# Tuning a nanobody against a Pararhizobium protein

The target is a DUF3572 domain-containing protein from an unclassified Pararhizobium.

Target sequence: MKHKANFERTNRESAEATAVQALGFLAQDKFVLERFLSVTGIAPDRVRQAAATPGFLAGVLDYIMQNESLLLTFSANHNVDAETIVAAHRCLCGPNSE

Starting nanobody: QVQLVESGGGLVQAGGSLRLSCAASGNFYKILAMGWYRQTPGSQRELVATIIVKGGRFAGNTNYVDSVKGRFTISGDNAKNTVYLQMSSLKPEDTAVYYCNLLLISADDDFIYNYWGQGTQVTVSS

The two are predicted to dock like this:
């Protein structure tokens, strides 16, 4: 339990850190962040509530992964390769048999 | 209103050490992350290190750009809303203006914002 739980927390914590970094990237331009919110159906006055929901961070990474321009820019400016971004997204989407 | 106060930069010989600090103050609902970026003339601002806030504490995972791994350490002081960048084994290529970055949820409108410090010069002489 302890070793397994610690390993899983390390992987998830790393994935969450990547997702928060990506959120910060989107938030560097208010219009970019607002477009993310619009596409995901989050009202601007509900951002605090949405940020507390499960899956919000996974949604941030999903948005970046589906927008090649954002993916390439985030990767270059934050020195995070696409492989790391994809792995973080998979981790945050919860358990799967893979 | 939110304010970031950076300190700790300066001139240092190659191989030396510096410790940068950045204190956040003001009215906000929640800090999500803090970090350090750096910029040289003619270049874009690049990430150096970040630390995420978990459970109201600077206890989350850190990320570093590869060029500083093993040499720089980011840490935080929850009581002071302050993060530090301990820079060791400094190289001339670390010369840059270092900017503190704060990602937060605003208490005023519940929106997510980045805030930036004024920048502090770090110069590493050979």
């Amino acid at each position: 339990m302890k070793h397994k739980a610690n390993f899983e927390r390390t992987n998830r914590e790393s994935a969450e850190a990547t997702a928060v970094q990506a959120l910060g990237f989107l938030a560097q331009d208010k219009f970019v962040l607002e477009r993310f919110l619009s596409v995901t159906g989050i009202a601007p006055d509900r951002v605090r509530q949405a940020a507390a929901t499960p899956g919000f961070l996974a949604g941030v990474l999903d948005y970046i992964m589906q927008n090649e321009s954002l993916l390439l820019t985030f990767s270059a400016n934050h020195n995070v390769d696409a492989e790391t971004i994809v792995a973080a997204h998979r981790c945050l989407c919860g358990p799967n048999s893979e | 209103q939110v304010q970031l106060v950076e300190s700790g930069g300066g001139l240092v010989q190659a191989g030396g050490s510096l410790r940068l600090s950045c204190a956040a103050s003001g009215n906000f609902y929640k800090i999500l992350a803090m970090g350090w970026y750096r910029q040289t003339p003619g270049s874009q601002r690049e990430l150096v290190a970040t630390i995420i806030v978990k459970g109201g504490r600077f206890a989350g995972n850190t990320n570093y750009v590869d060029s500083v791994k093993g040499r720089f350490t980011i840490s935080g002081d929850n009581a002071k809303n302050t993060v530090y960048l301990q820079m060791s084994s400094l190289k001339p290529e670390d010369t840059a203006v270092y900017y503190c970055n704060l990602l937060l949820i605003s208490a005023d409108d519940d929106f997510i914002y980045n805030y930036w410090g004024q920048g502090t010069q770090v110069t590493v002489s050979s």

Every structure and outcome here is computed, by predicting the complex and assessing its interface, rather than measured.

## CDR2 and the middle of CDR3

The first variant changes the binder from K to R at position 54, G to N at 55 and F to Y at 111. My read of the prediction: probably a gain in affinity. R54 keeps the salt bridge to target E16 and adds packing against E13, while position 55 still has no steady contact. Y111 covers the same hydrophobic target patch as the phenylalanine: L33, L37, P44 and V47. The binder's framework also gains hydrogen bonds to target H78 and N79. No one mutation can claim the credit, and all three enter the baseline, the best design so far.

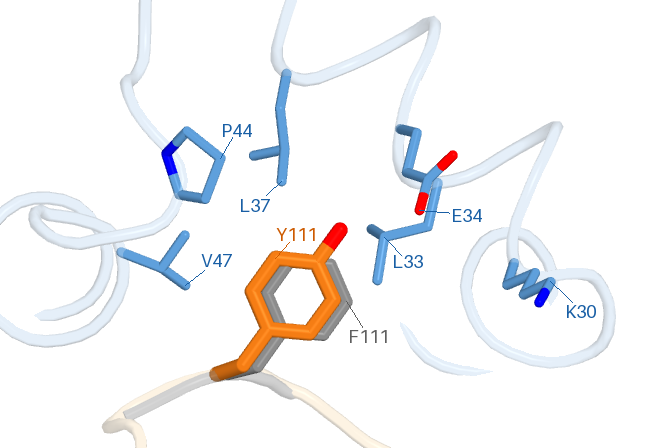
F to Y at position 111, with the old side chain gray, the new one orange, and target residues including L33, L37, P44 and V47 blue. Only one of the repeated predictions is pictured each time, with dashes for its possible hydrogen bonds; the text goes by what most predictions agree on, which may be fewer bonds.

Next come Y to H at position 29, L to F at 103 and D to T at 110. Predicted affinity: sharply reduced. In the baseline, Y29 and D110 both lean on target R48, D110 with a salt bridge, and L103 sits against target L23 and G24. Threonine cannot supply that charge, but the variant has no reliable modelled pose, so its contacts are unknown.

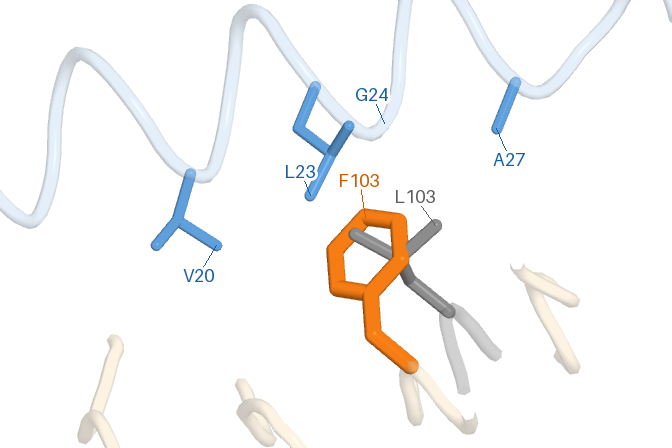
L to F at position 103, beside target V20, L23, G24 and A27.

Swapped into the baseline, Y to S at position 29 and I to F at 112 are predicted to impair binding severely. I112 nestles among target L23, L33, V47 and F56, where a rigid ring may not fit, and serine may be too short to reach target R48. Without a dependable pose, both ideas are conjecture.

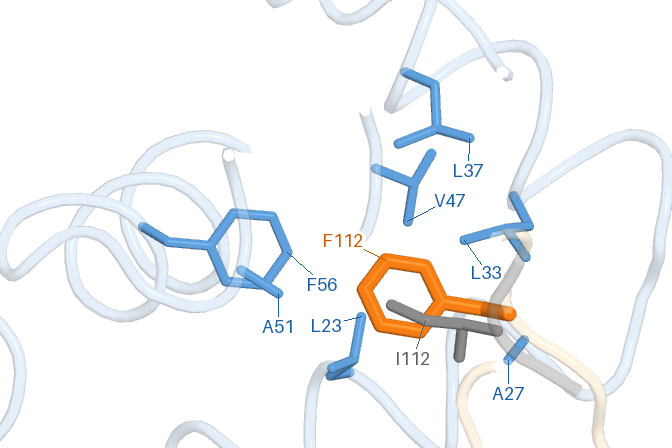
I to F at position 112, among target L23, L33, V47 and F56.

Next to the baseline, a variant with Y to D at position 29, I to V at 52 and L to F at 103 is expected to bind far worse. Its placement is uncertain too. Valine would trim a side chain resting on target A17 and V20, while phenylalanine might crowd the target helix at G24.

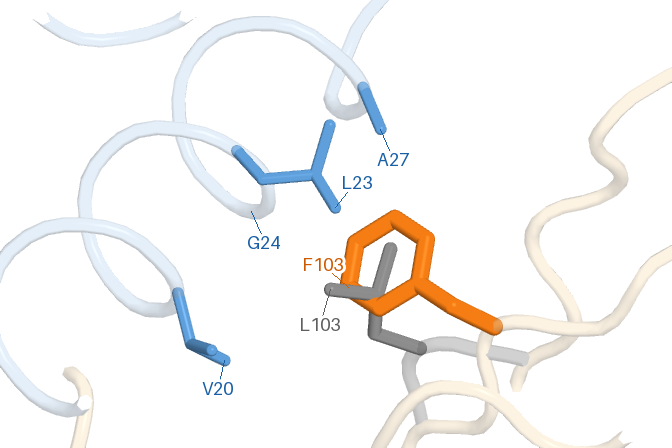
L to F at position 103, facing target L23 and G24.

With A to I at position 33, L to F at 103 and Y to P at 111, predicted affinity falls steeply. A33 only grazes target V20, but Y111 covers a whole patch, and proline would remove its aromatic ring while constraining the loop. No trustworthy pose emerges to confirm this.

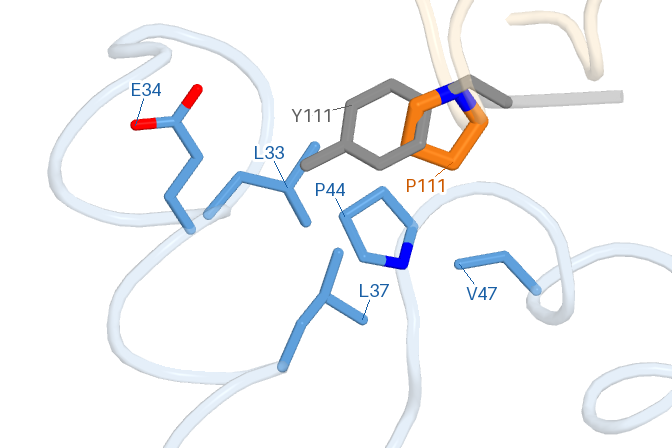
Y to P at position 111, with target L33, L37, P44 and V47.

## Around target L37 and R48

After D to M at position 109, Y to M at 111 and I to V at 112, computed affinity is lower. Position 109 has little contact before or after. M111 holds target L33 and L37 but lets go of P44 and V47, and V112 retains only target L23. Thinner hydrophobic packing plausibly explains the loss.

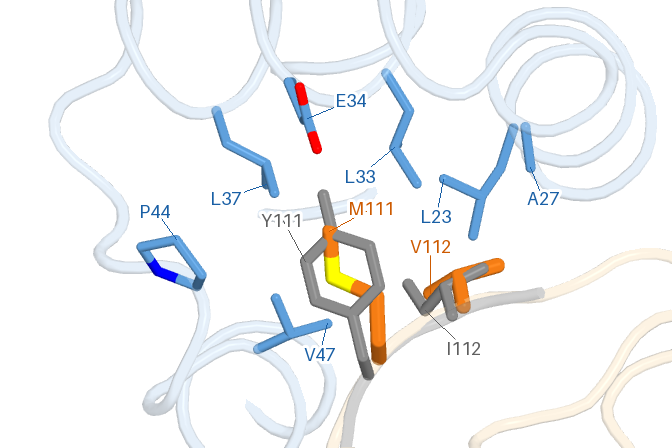
Y to M at position 111 and I to V at 112, near target L23, L33, L37 and V47.

My read on Y to W at position 29, I to N at 105 and Y to H at 111: probably a large loss in predicted affinity. Baseline Y29 and I105 both rest against target R48. Asparagine and histidine make packing positions more polar, which may be costly, though the complex is too uncertain to say.

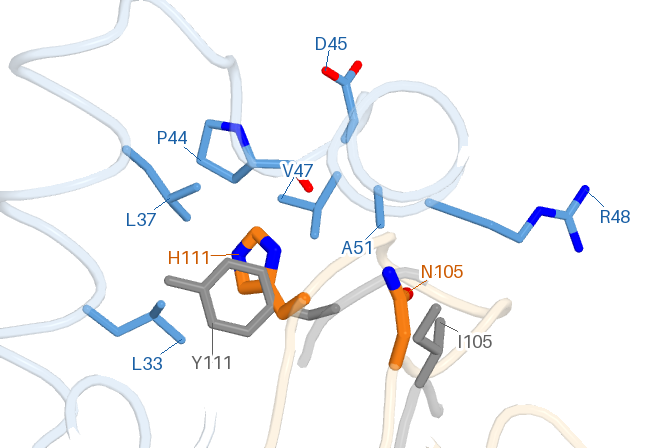
Y to H at position 111 and I to N at 105, laid onto the baseline pose near target L37, V47 and R48.

Another variant pairs I to W at position 105 with Y to W at 111. Modelled affinity: greatly reduced. W105 adds target V47 and A51 to its R48 contact, and W111 trades target V47 for E34. Meanwhile, binder L103 loses target L23, N114 loses target A27, and D110 loses its backbone hydrogen bond to target R48. The big rings seem to gain contacts at their neighbours' expense.

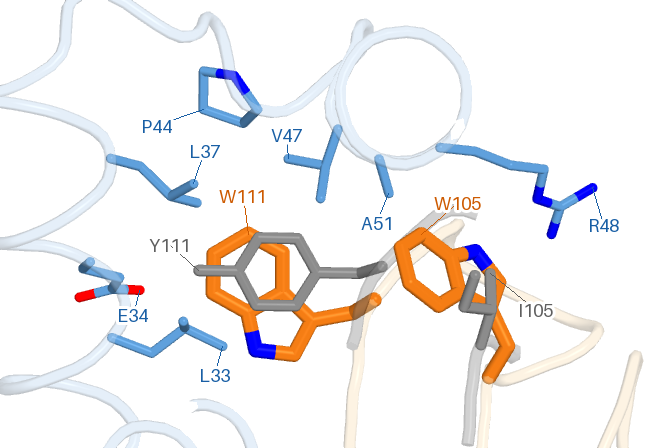
Y to W at position 111 and I to W at 105, with target E34, V47, R48 and A51.

Introduced together, Y to F at position 29, I to T at 105 and Y to W at 111 badly impair predicted binding. F29 and T105 still meet target R48, but W111 picks up target E34 while leaving P44 and V47. Some CDR2 and framework contacts vanish too. Both tryptophan variants suggest that this patch prefers a smaller ring.

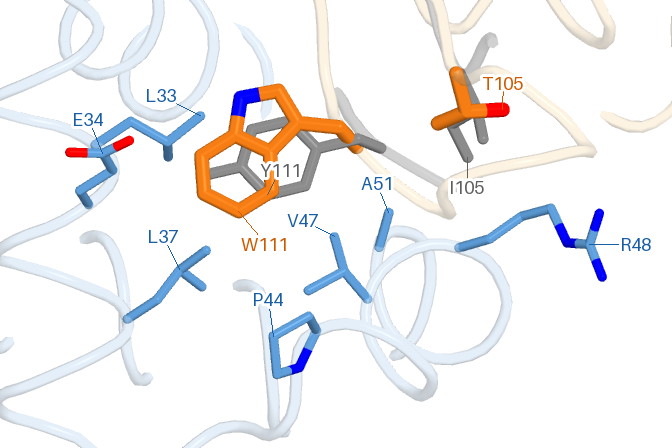
Y to W at position 111 and I to T at 105, with target L33, E34, L37 and R48.

Compared with the baseline, the variant with R to K at position 54, L to I at 104 and Y to N at 111 is predicted to bind much worse. K54 keeps the salt bridge to target E16 but loses E13, and position 104 has no steady contact either way. Small, polar N111 merely brushes target P44 and V47, and uncovering that patch is a likely cost.

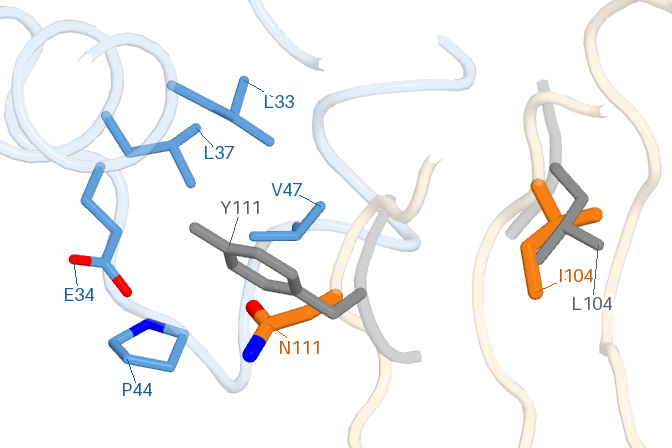
Y to N at position 111 and L to I at 104, with target L33, L37, P44 and V47.

## Along the target helix from E13 to Q28

With I to N at position 52, L to Y at 103 and D to E at 110, expected affinity drops sharply. The mutations put a polar group by target A17 and V20, add bulk by G24 and lengthen R48's salt-bridge partner. As with every aromatic tried at binder position 103, the pose is unresolved, hinting at limited room there.

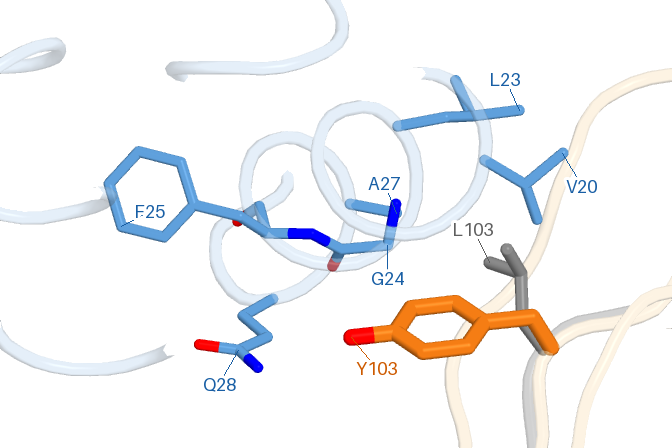
L to Y at position 103, laid onto the baseline pose beside target L23, G24 and A27.

After I to R at position 52, R to W at 54 and D to N at 110, predicted affinity is much lower. R52 takes over the salt bridge to target E16 but leaves A17, while W54 simply lies against E16. N110 still hydrogen bonds to target R48, without the charge pairing. The relocated bridge apparently cannot offset these losses.

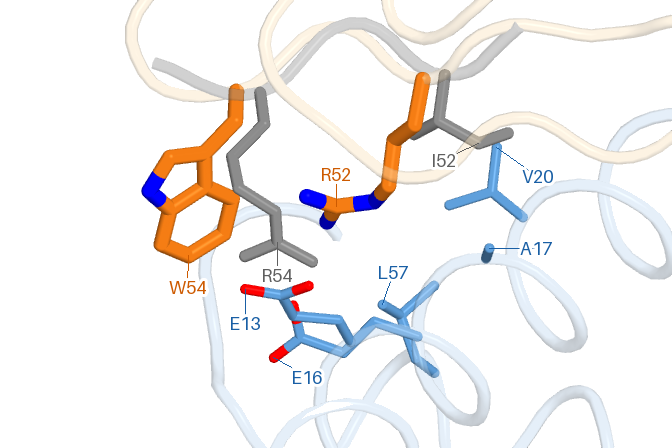
I to R at position 52 and R to W at 54, near target E13, E16, A17 and V20.

My read on A to Y at position 33 and T to I at 50: probably a gain in modelled affinity. The old residues hardly reach target V20 and Q21. Now Y33 lies against target V20 and G24, and I50 against Q21. Both seem to fill spare space along the helix, where glycine's lack of a side chain can leave room for a ring. The pair joins the baseline.

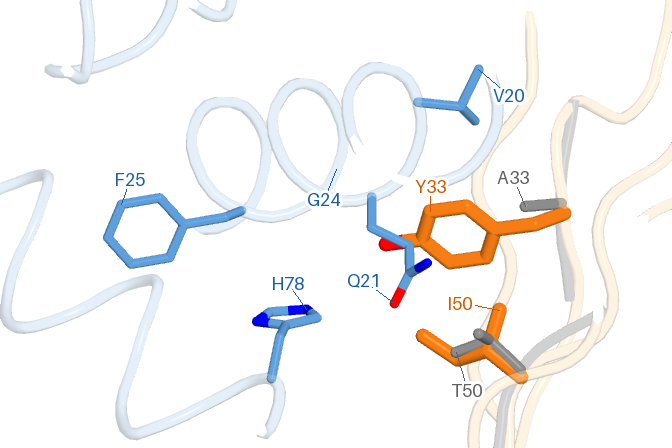
A to Y at position 33 and T to I at 50, with target V20, Q21 and G24.

The next mutations are Y to F at position 29, L to Y at 32 and N to S at 114. Predicted affinity: improved. F29 stays on target R48, suggesting that the hydroxyl is dispensable. Y32 settles onto target V20 and L23, which leucine only skimmed. S114 gives up a hydrogen bond to target G24's backbone but keeps A27 and adds Q28. Fuller coverage of the helix may be the reason, and all three are carried forward.

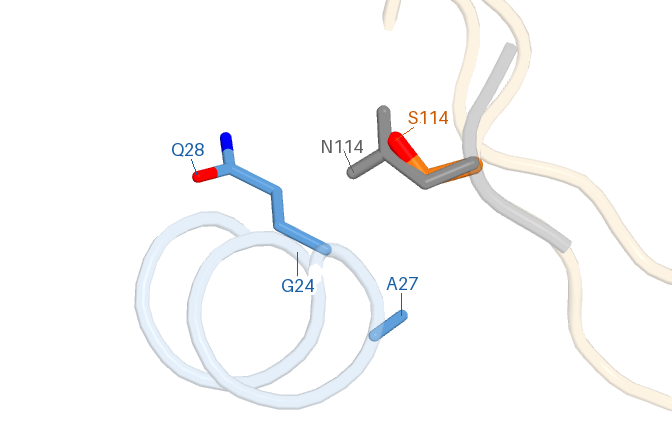
N to S at position 114, beside target G24, A27 and Q28.

Swapped into this baseline, I to L at position 52, I to G at 105 and S to T at 114 strongly impair computed binding. I52 touches target A17, S114 meets target A27 and Q28, and I105 has only glancing contact. Glycine might loosen CDR3, but with no credible pose, the contacts do not explain the drop.

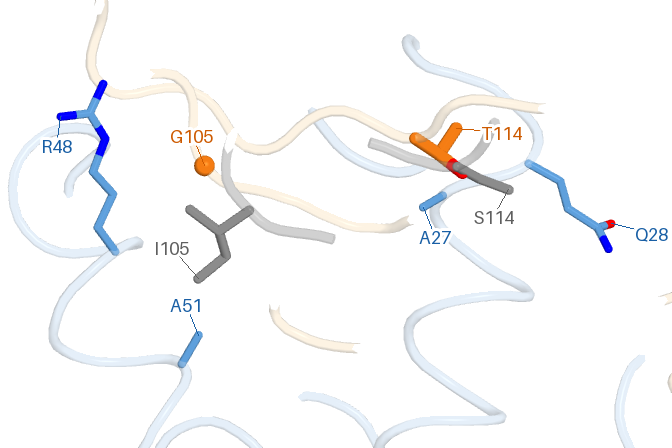
S to T at position 114 and I to G at 105, with target A27, Q28, R48 and A51.

Next to the baseline, a variant with Y to L at position 32, I to Q at 52 and S to M at 114 is predicted to bind far worse. L32 largely withdraws from target V20 and L23, and Q52 sets a polar side chain against target A17. M114 adds target G24, but binder W116 loses target Q28. Weaker aromatic packing may outweigh the additions.

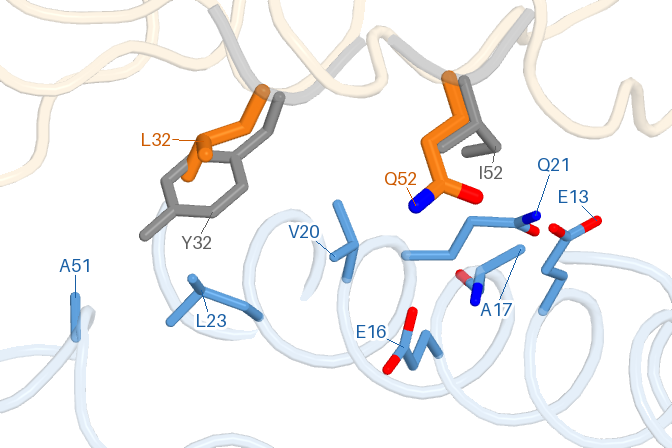
I to Q at position 52 and Y to L at 32, near target A17, V20 and L23.

With Y to R at position 111, I to V at 112 and S to D at 114, modelled affinity plunges. The pose is unreliable, but charges would plausibly sit poorly against the target's L33 and L37 patch and beside A27, and valine offers less hydrophobic surface than isoleucine.

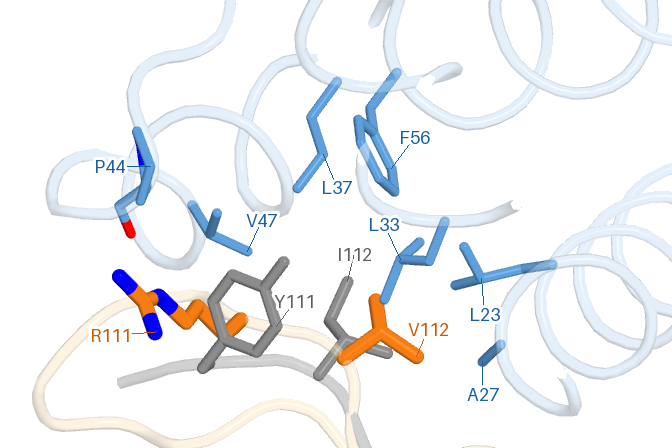
I to V at position 112 and Y to R at 111, laid onto the baseline pose near target L23, L33, L37 and V47.

## The whole interface

The best design carries F29, Y32, Y33, I50, R54, N55, Y111 and S114. Its interface is confidently modelled, and it is predicted to bind far better than the start.

Final sequence: QVQLVESGGGLVQAGGSLRLSCAASGNFFKIYYMGWYRQTPGSQRELVAIIIVRNGRFAGNTNYVDSVKGRFTISGDNAKNTVYLQMSSLKPEDTAVYYCNLLLISADDDYIYSYWGQGTQVTVSS

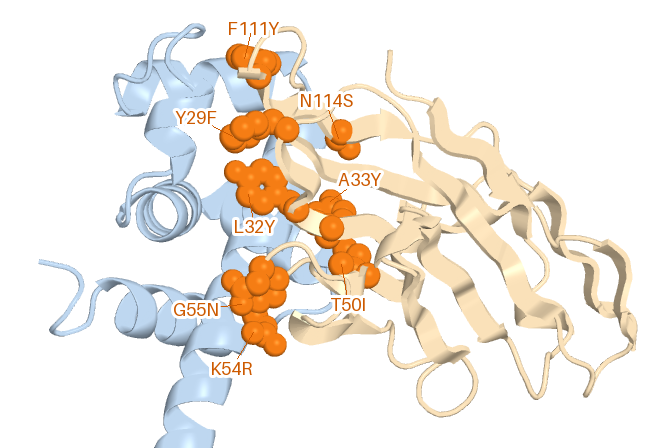
The final complex, with the target pale blue, the binder pale orange and side chains that differ from the start as orange spheres.

Because mutations always come in groups, preferences at single positions are inferences. Along the target's A17 to Q28 stretch, the predictions favor close packing: tyrosines at binder positions 32 and 33, isoleucines at 50 and 52, leucine at 103 and a small serine at 114. On the hydrophobic surface around target L33 and V47, they favor tyrosine or phenylalanine at 111 beside isoleucine at 112.

At the edges, they favor complementary charges: R54 near target E13 and E16, and D110 against target R48, flanked by a phenylalanine or tyrosine at 29. Isoleucine stays at 105, and framework residues Y37, N63, Y64 and D66 supply hydrogen bonds around target H78 and N79.

The predictions disfavor designs with aromatics at 103 or 112, a shorter side chain at 112, polar residues at 52 or no charge at 110, as well as those that trade the six-membered ring at 111 for something bulkier, more flexible or more polar.